A tryptophan sits among the strands of the binding site on UPF0225 protein DZG00_07245, from Actinomycetes. With neighbouring phenylalanine and tyrosine rings it forms an aromatic surface, bordered by acidic side chains. The binder facing it is a helical minibinder of 68 residues.

Target sequence: MTRLTPAAPWSTPDDDAWCPCTSGDPYGACCGPLHRGDARAPTAERLMRSRFAAYSRGDAAYLARSWHPSTRPEEIELDASVRWFRLTIHRTSLGGLDDATGVVDFEAAFRQGGERGSQREASRFVRHAGSWTYLDAL

Starting binder: SLEGKFTEAERAELVAAFEKAPKSQAGQRALQRAYRRIAKKQGVKDFSGMMLDSFASILERRERRKRQ

Predicted complex (target, then binder):
């Protein structure tokens, strides 16, 4: 099957808007540089925040390039009707500046069709070619 | 495509689970369990629940369109 060009993101926040990752920081001081490729996530937690923000923006290309090659889906298709609006990081295990692996236990809240939902997941992260990548869910 | 790796019966099962799952954590965990069982059977890689929500929503819309 031929790989399709990823769709453009649905939205791009201004750098002075609150970051969609819900860190409480402006986008330009949080996930924006990571999404633009101007910086790399220094920790697994920062990568998780950037991926949450990418889900909320519909940025399939960023999800693909931050996904470990061994587990990356052939195709990433996102649905704008699933609106991610809050990320809570409950715990991390490793995933720091000098670590090769990490686990981030988080809760992600969304709205769809007038209803709220949430996912609670512990995700594994590993370095690949020096950069943090998402591996899989536990 | 990912949906093409599943049988019609498996796609219908995922859609039914998505349509009936409450948006609570318990309902989302049930959808994840159904996906993981079917994905394991077909040798498809497991992935995050956030991507599963998008996939299941898209699949439901496409299956509904076929019936109209």
């Amino acid at each position: 099957m031929t790989r399709l060009t990823p769709a453009a993101p649905w939205s791009t926040p201004d750098d002075d808007a609150w970051c969609p990752c819900t860190s409480g920081d402006p986008y330009g001081a949080c996930c924006g540089p990571l999404h633009r490729g101007d910086a790399r996530a220094p920790t697994a937690e920062r990568l998780m925040r950037s991926r949450f923000a990418a889900y909320s923006r519909g940025d399939a290309a960023y999800l693909a390039r931050s996904w470990h090659p061994s587990t990356r889906p052939e195709e990433i298709e996102l649905d704008a009707s699933v609106r991610w609006f809050r990320l809570t990081i409950h715990r991390t295990s490793l995933g720091g500046l000098d670590d090769a692996t990490g686990v981030v236990d988080f809760e992600a809240a969304f709205r769809q069709g007038g209803e709220r939902g949430s996912q609670r997941e512990a995700s594994r992260f590993v370095r690949h070619a020096g950069s943090w990548t998402y591996l899989d869910a536990l | 495509s990912l949906e093409g790796k599943f049988t019609e019966a498996e796609r219908a099962e995922l859609v039914a689970a998505f349509e009936k799952a409450p948006k609570s954590q318990a309902g989302q965990r049930a959808l994840q369990r159904a996906y993981r069982r079917i994905a394991k059977k077909q040798g498809v890689k497991d992935f995050s629940g956030m991507m599963l929500d998008s996939f299941a929503s898209i699949l439901e819309r496409r299956e509904r369109r076929k019936r109209q």

All structures and outcomes here are computed rather than measured, with the effect of each change inferred from a predicted interface.

At the start, the binder's third helix lays M50 against that tryptophan, target W84, and M51 against target Y55 and W67. Further along, binder R61 and R62 pair with target D79 and E77. Each trial alters the current lead, meaning the best binder so far, and is compared with it.

## Trial 1: K23I and M50L

K23I with M50L is likely to be highly detrimental to binding. In the first helix, K23 lies against target F110, E115 and R116 and hydrogen bonds to Q112, while M50 nestles among target F52, Y55, W84, F106 and A108. The variant cannot be placed reliably, so its contacts are unknown. Isoleucine lacks lysine's polar tip and leucine is less flexible than methionine, so either change could be responsible. Neither is kept.

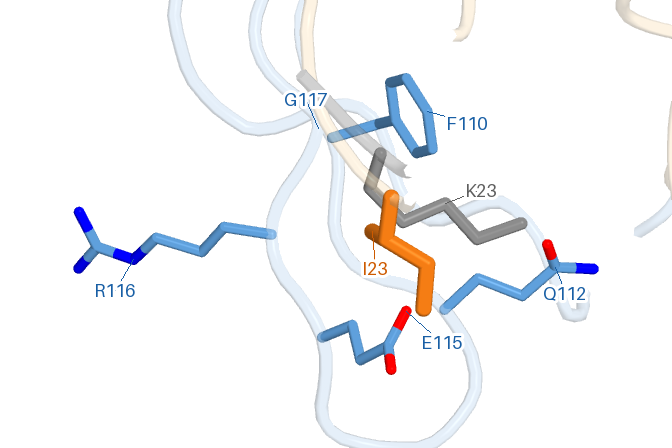
K23I overlaid on the lead's pose near target F110, Q112 and E115, with the old side chain gray, the new one orange and target residues blue. Each close-up shows one of several predicted models, with close polar atoms joined by dashes; the text follows the consensus of the predictions, so the two can differ.

## Trial 2: K5A and Q25R

Modelled with the target, the K5A and Q25R variant seems a much weaker binder. Alanine cannot keep the salt bridge from loop residue K5 to target E74. In the second helix, Q25 only grazes target E107, S118 and R120, and an arginine there might crowd or repel R120. With no dependable pose and two changes at once, the cause stays open. The starting design remains the lead.

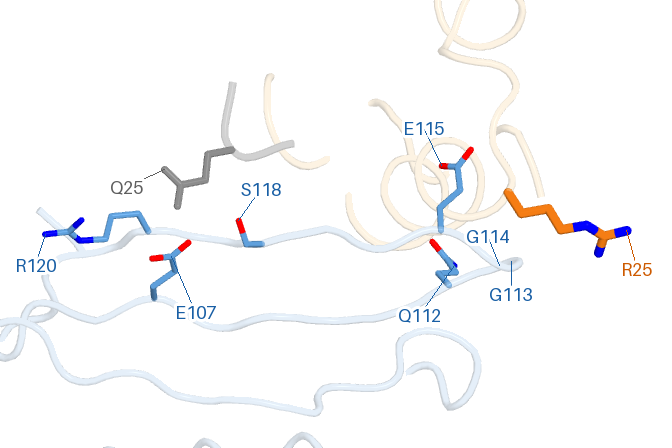
Q25R overlaid on the lead's pose, near target E107, S118 and R120.

## Trial 3: F47L

Judged against the current lead, F47L confers greatly improved predicted binding. This loop residue trades packing against target W67 for packing against P73. Binder L2 and K45 gain hydrogen bonds to target E75 and R72, and binder K23 swaps its bond to Q112 for a salt bridge with E115. Some contacts go, including the bond from binder S48 to target Y55. The smaller side chain may let the loop settle more comfortably. F47L is carried forward.

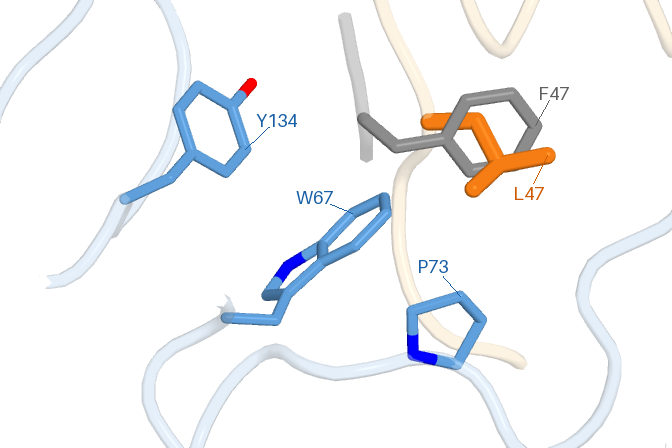
F47L with target W67, P73 and Y134.

## Trial 4: S48D

S48D is expected to harm binding severely. Serine at this loop position only brushes target E121, Y134 and A137, and the aspartate variant finds no convincing placement. A negative charge near E121 could be unwelcome in this version of the binder, though the contacts do not establish that. The lead is unchanged.

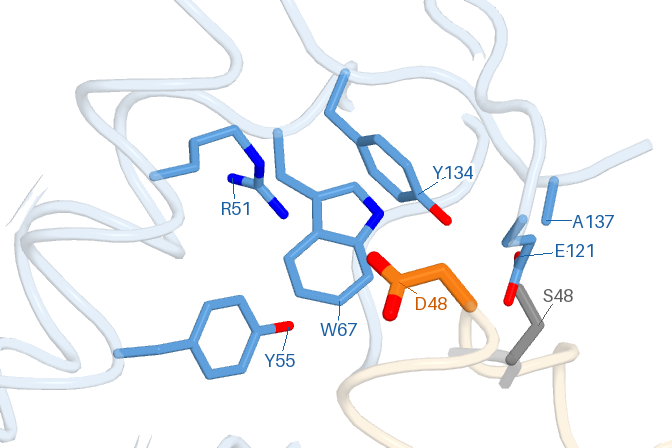
S48D overlaid on the lead's pose, among target R51, Y55, E121 and Y134.

## Trial 5: P22K

The P22K variant, modelled in complex, appears to be a stronger binder. Proline in the first helix hardly reaches target F110, whereas lysine hydrogen bonds to Q112 and forms a salt bridge with E115, taking that partner from binder K23. Binder F18 also comes to rest on target F110. These gains seem to outweigh the approach of binder E19 to the like-charged E115. P22K joins the lead.

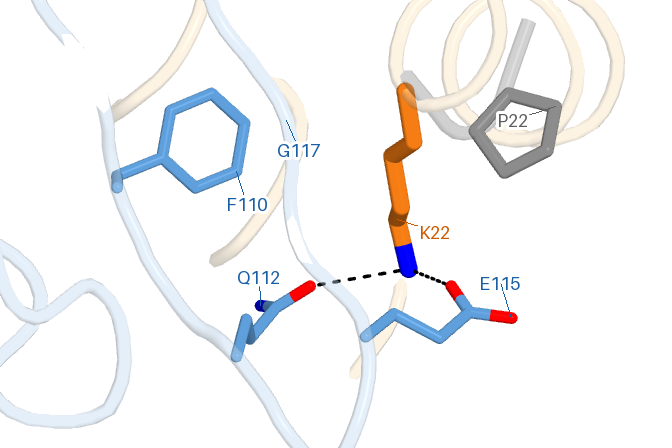
P22K with target F110, Q112 and E115.

## Trial 6: S54A

Against the current lead, S54A sharply diminishes predicted binding. From the third helix, S54 hydrogen bonds to the backbone of target E77 and D79. Alanine is similarly small but has no hydroxyl, which may explain why the variant has no trustworthy pose. Serine stays.

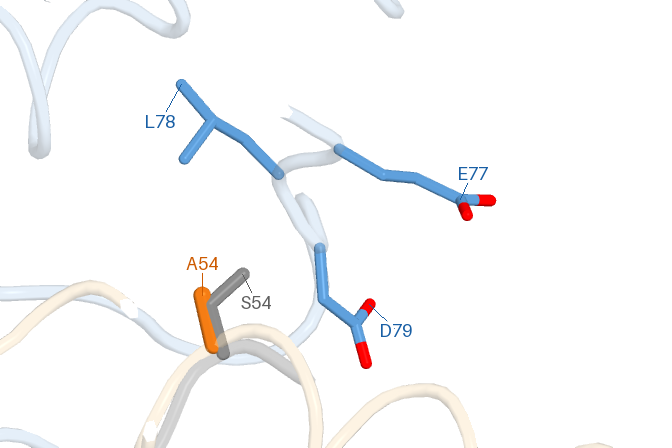
S54A overlaid on the lead's pose, beside target E77, L78 and D79.

## Trial 7: S48D and D53F

Together, S48D and D53F are likely beneficial for binding. Where serine made only glancing contact, D48 forms a salt bridge with target R51, hydrogen bonds to Y55 and packs against Y55 and Y134. In the third helix, D53 lay against target W84 and bonded to Q119; F53 instead covers V82, W84 and F110, a hydrophobic patch suited to a ring. Binder K22 loses its bond to Q112.

S48D alone fared badly in trial 4, so context appears to matter. F53 may steady a pose in which D48 reaches R51, but it is never tested alone, and the lead has also acquired K22 since then. Both changes are carried forward and share the credit.

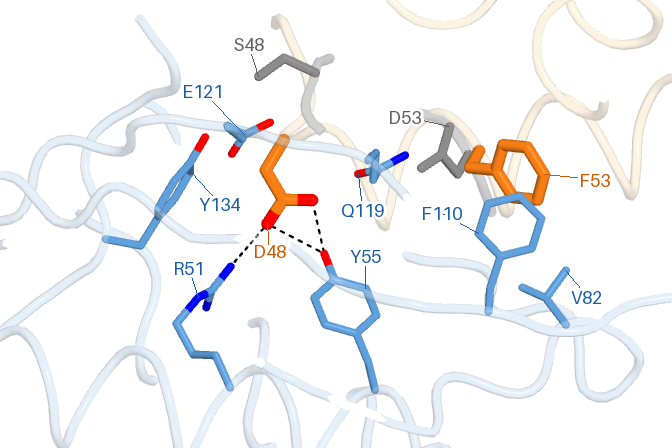
S48D and D53F with target R51, Y55, V82, F110 and Y134.

## Trial 8: D48Y

In the model, the D48Y variant seems a far weaker binder. Tyrosine gives up the charge that pairs with target R51 and adds bulk beside Y55 and Y134. Either could be costly, although no reliable complex emerges to show which. D48 is retained.

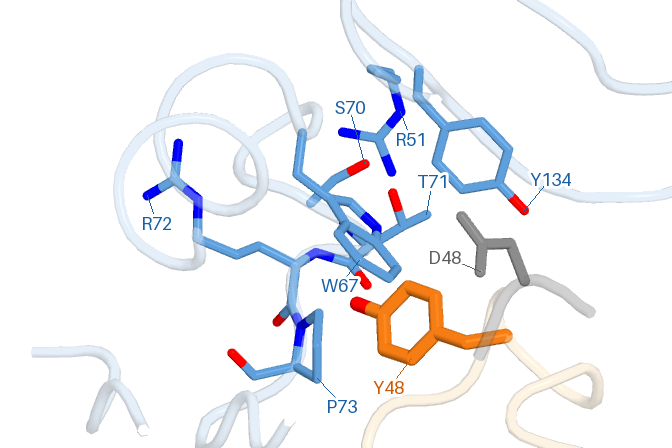
D48Y overlaid on the lead's pose, near target R51, W67 and Y134.

## Trial 9: I58R

Compared with the current lead, I58R confers essentially no change in predicted binding. Isoleucine in the third helix rests on target E77, L78 and D79. Arginine still lies along E77 and D79 and adds a salt bridge to E77, but binder S54 loses its bonds to the target backbone. Gain and loss may cancel, and I58 stays.

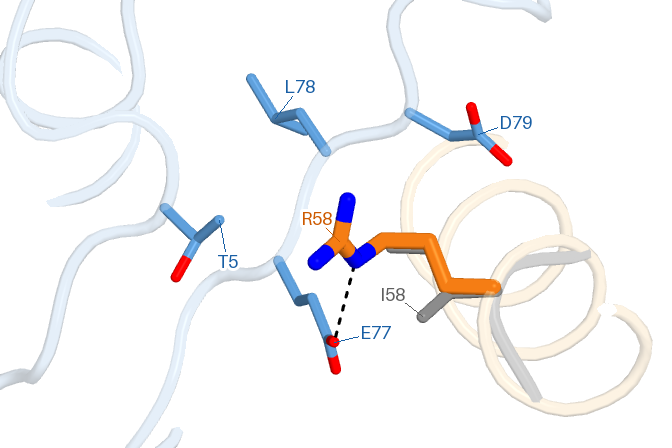
I58R with target E77, L78 and D79.

## Trial 10: S1R and D48Y

S1R combined with D48Y is predicted to be very damaging to binding. The terminal S1 scarcely meets target E75, while D48 holds R51, Y55 and Y134. The variant's placement is too uncertain to read new contacts. D48Y alone caused a large drop and could account for this one, leaving the effect of S1R unknown. Both are dropped.

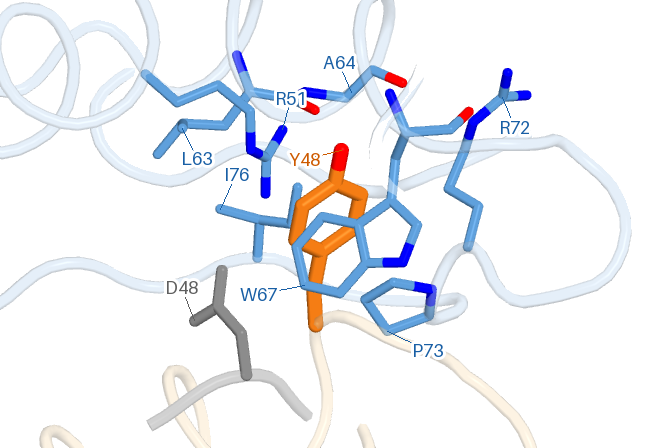
D48Y overlaid on the lead's pose, near target R51, L63, W67 and P73.

## Trial 11: K5F

The modelled K5F variant seems no different as a binder. Phenylalanine replaces the salt bridge to target E74 with packing on the same residue, and binder S1 and K45 pick up contacts with E75 and E74, respectively. The charge pair therefore looks replaceable, but the lead keeps K5.

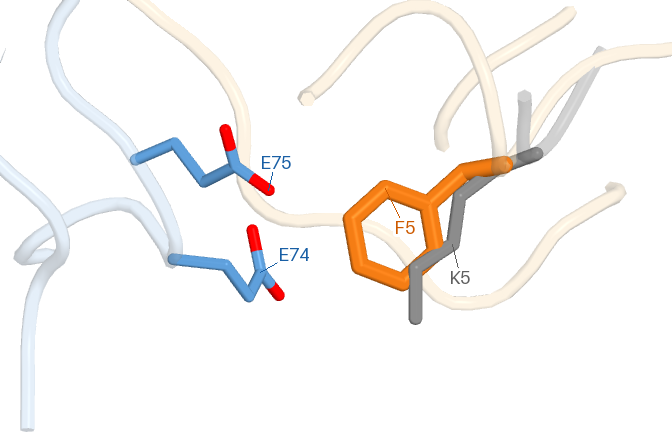
K5F with target E74 and E75.

## Trial 12: D46N

Set against the current lead, D46N leaves computed binding about the same. Aspartate in this loop skims target W67 and T71, and asparagine skims these and P73, so the charge probably matters little. Binder S54 again loses its backbone bonds without evident cost, suggesting that those bonds do not fully explain trial 6. The change is not adopted.

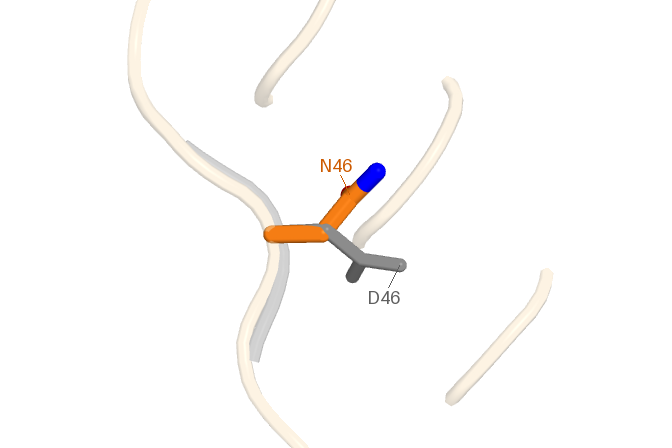
D46N, with no target residue close enough to be drawn.

## Trial 13: M50V

M50V is likely to be strongly detrimental to binding. Methionine contacts target F52, Y55, W84 and A108. Valine keeps Y55 and W84 and meets F106, but no longer reaches F52 or A108, and binder Q25 loses its bonds to target S118. The short, branched side chain probably underfills the pocket, and it is also less suited to a helix. M50 stays.

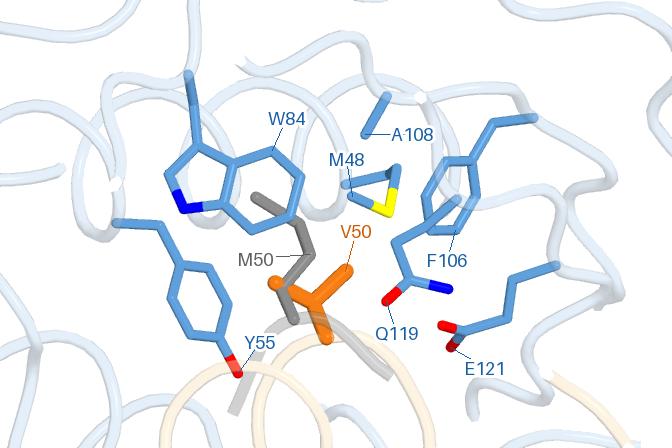
M50V with target Y55, W84, F106 and A108.

## Trial 14: R61K

Modelled on the target, the R61K variant appears to bind about as well as the lead. Lysine reproduces both arginine's salt bridge with target D79 and its hydrogen bond to S81, so either long, positive side chain seems adequate. R61 is retained.

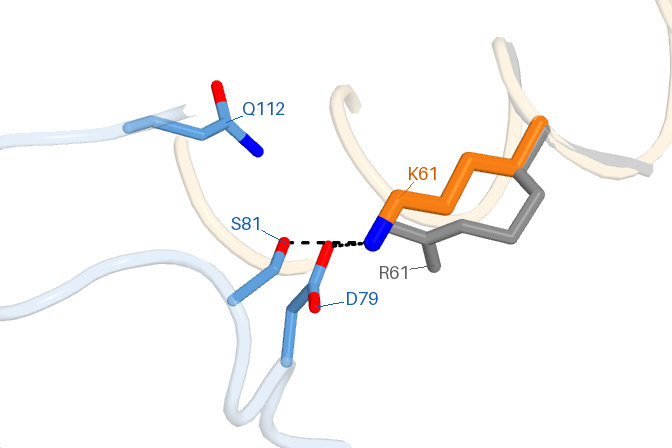
R61K with target D79, S81 and Q112.

## Trial 15: L47I

Relative to the current lead, L47I brings no real change in expected binding. Isoleucine keeps the contact with target P73 and adds W67, while binder M51 loses touch with target L78. The loop seems to accept either aliphatic shape, and L47 remains.

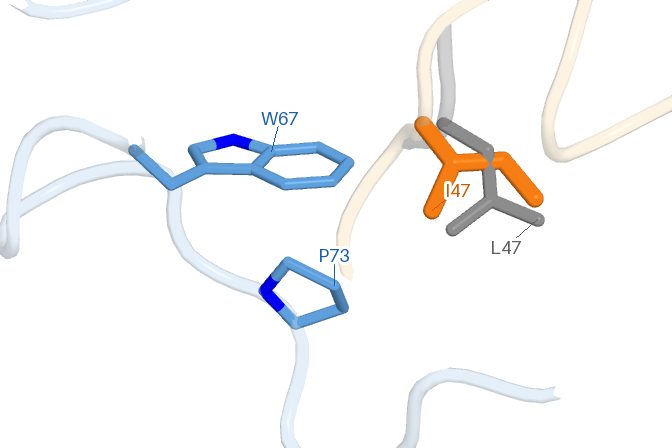
L47I with target W67 and P73.

## Trial 16: I38L

I38L is predicted to be neutral for binding. Neither side chain at this second-helix position makes lasting contact with the target, which fits the result. Binder I58 slips off target L78 with no apparent penalty. The lead keeps I38.

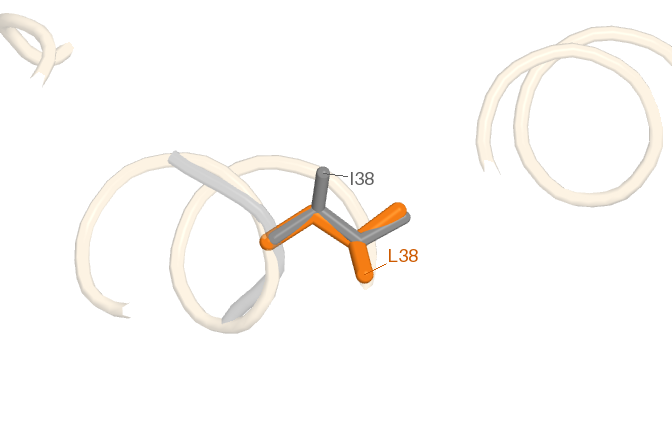
I38L, with no target residue near enough to be shown.

## The resulting design

The best design overall is the variant from trial 7, carrying P22K, F47L, S48D and D53F. Its interface is modelled with confidence, and its predicted binding is far better than that of the start.

Final binder: SLEGKFTEAERAELVAAFEKAKKSQAGQRALQRAYRRIAKKQGVKDLDGMMLFSFASILERRERRKRQ

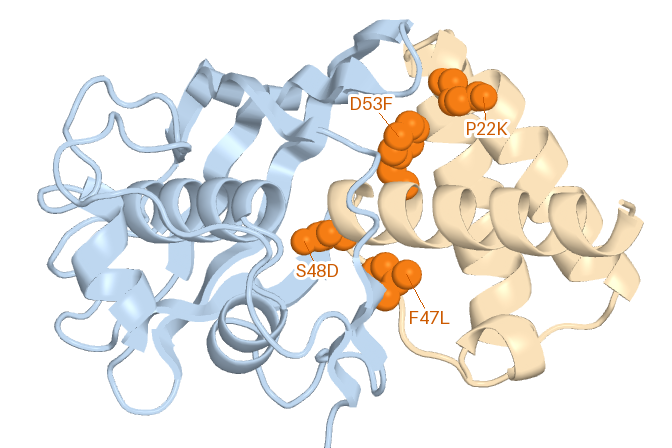
The whole final complex, with the target pale blue, the binder pale orange and side chains that differ from the start as orange spheres.

## What this target wants

The predictions favor an interface carried by the binder's third helix and the loop before it. At its centre they favor a long, flexible hydrophobic side chain at position 50, with M51 alongside on target Y55 and W67. An aromatic ring at 53 over target W84 and an aspartate at 48 facing target R51 are favored as a pair. Position 47 does better with leucine or isoleucine than with phenylalanine.

Around that centre, the models favor serine at 54 and accept either arginine or lysine at 61 opposite target D79. Lysine is preferred to proline at 22, although its direct contacts do not persist in the final complex. Binder Q25, Q28, S57 and R62 add polar contacts whose individual worth is untested, while positions 5, 38, 46 and 58 tolerate the single changes tried.

The predictions argue against valine at 50, tyrosine at 48, alanine at 54, and aspartate at 48 without its accompanying changes. The pairs K23I with M50L and K5A with Q25R are also best avoided.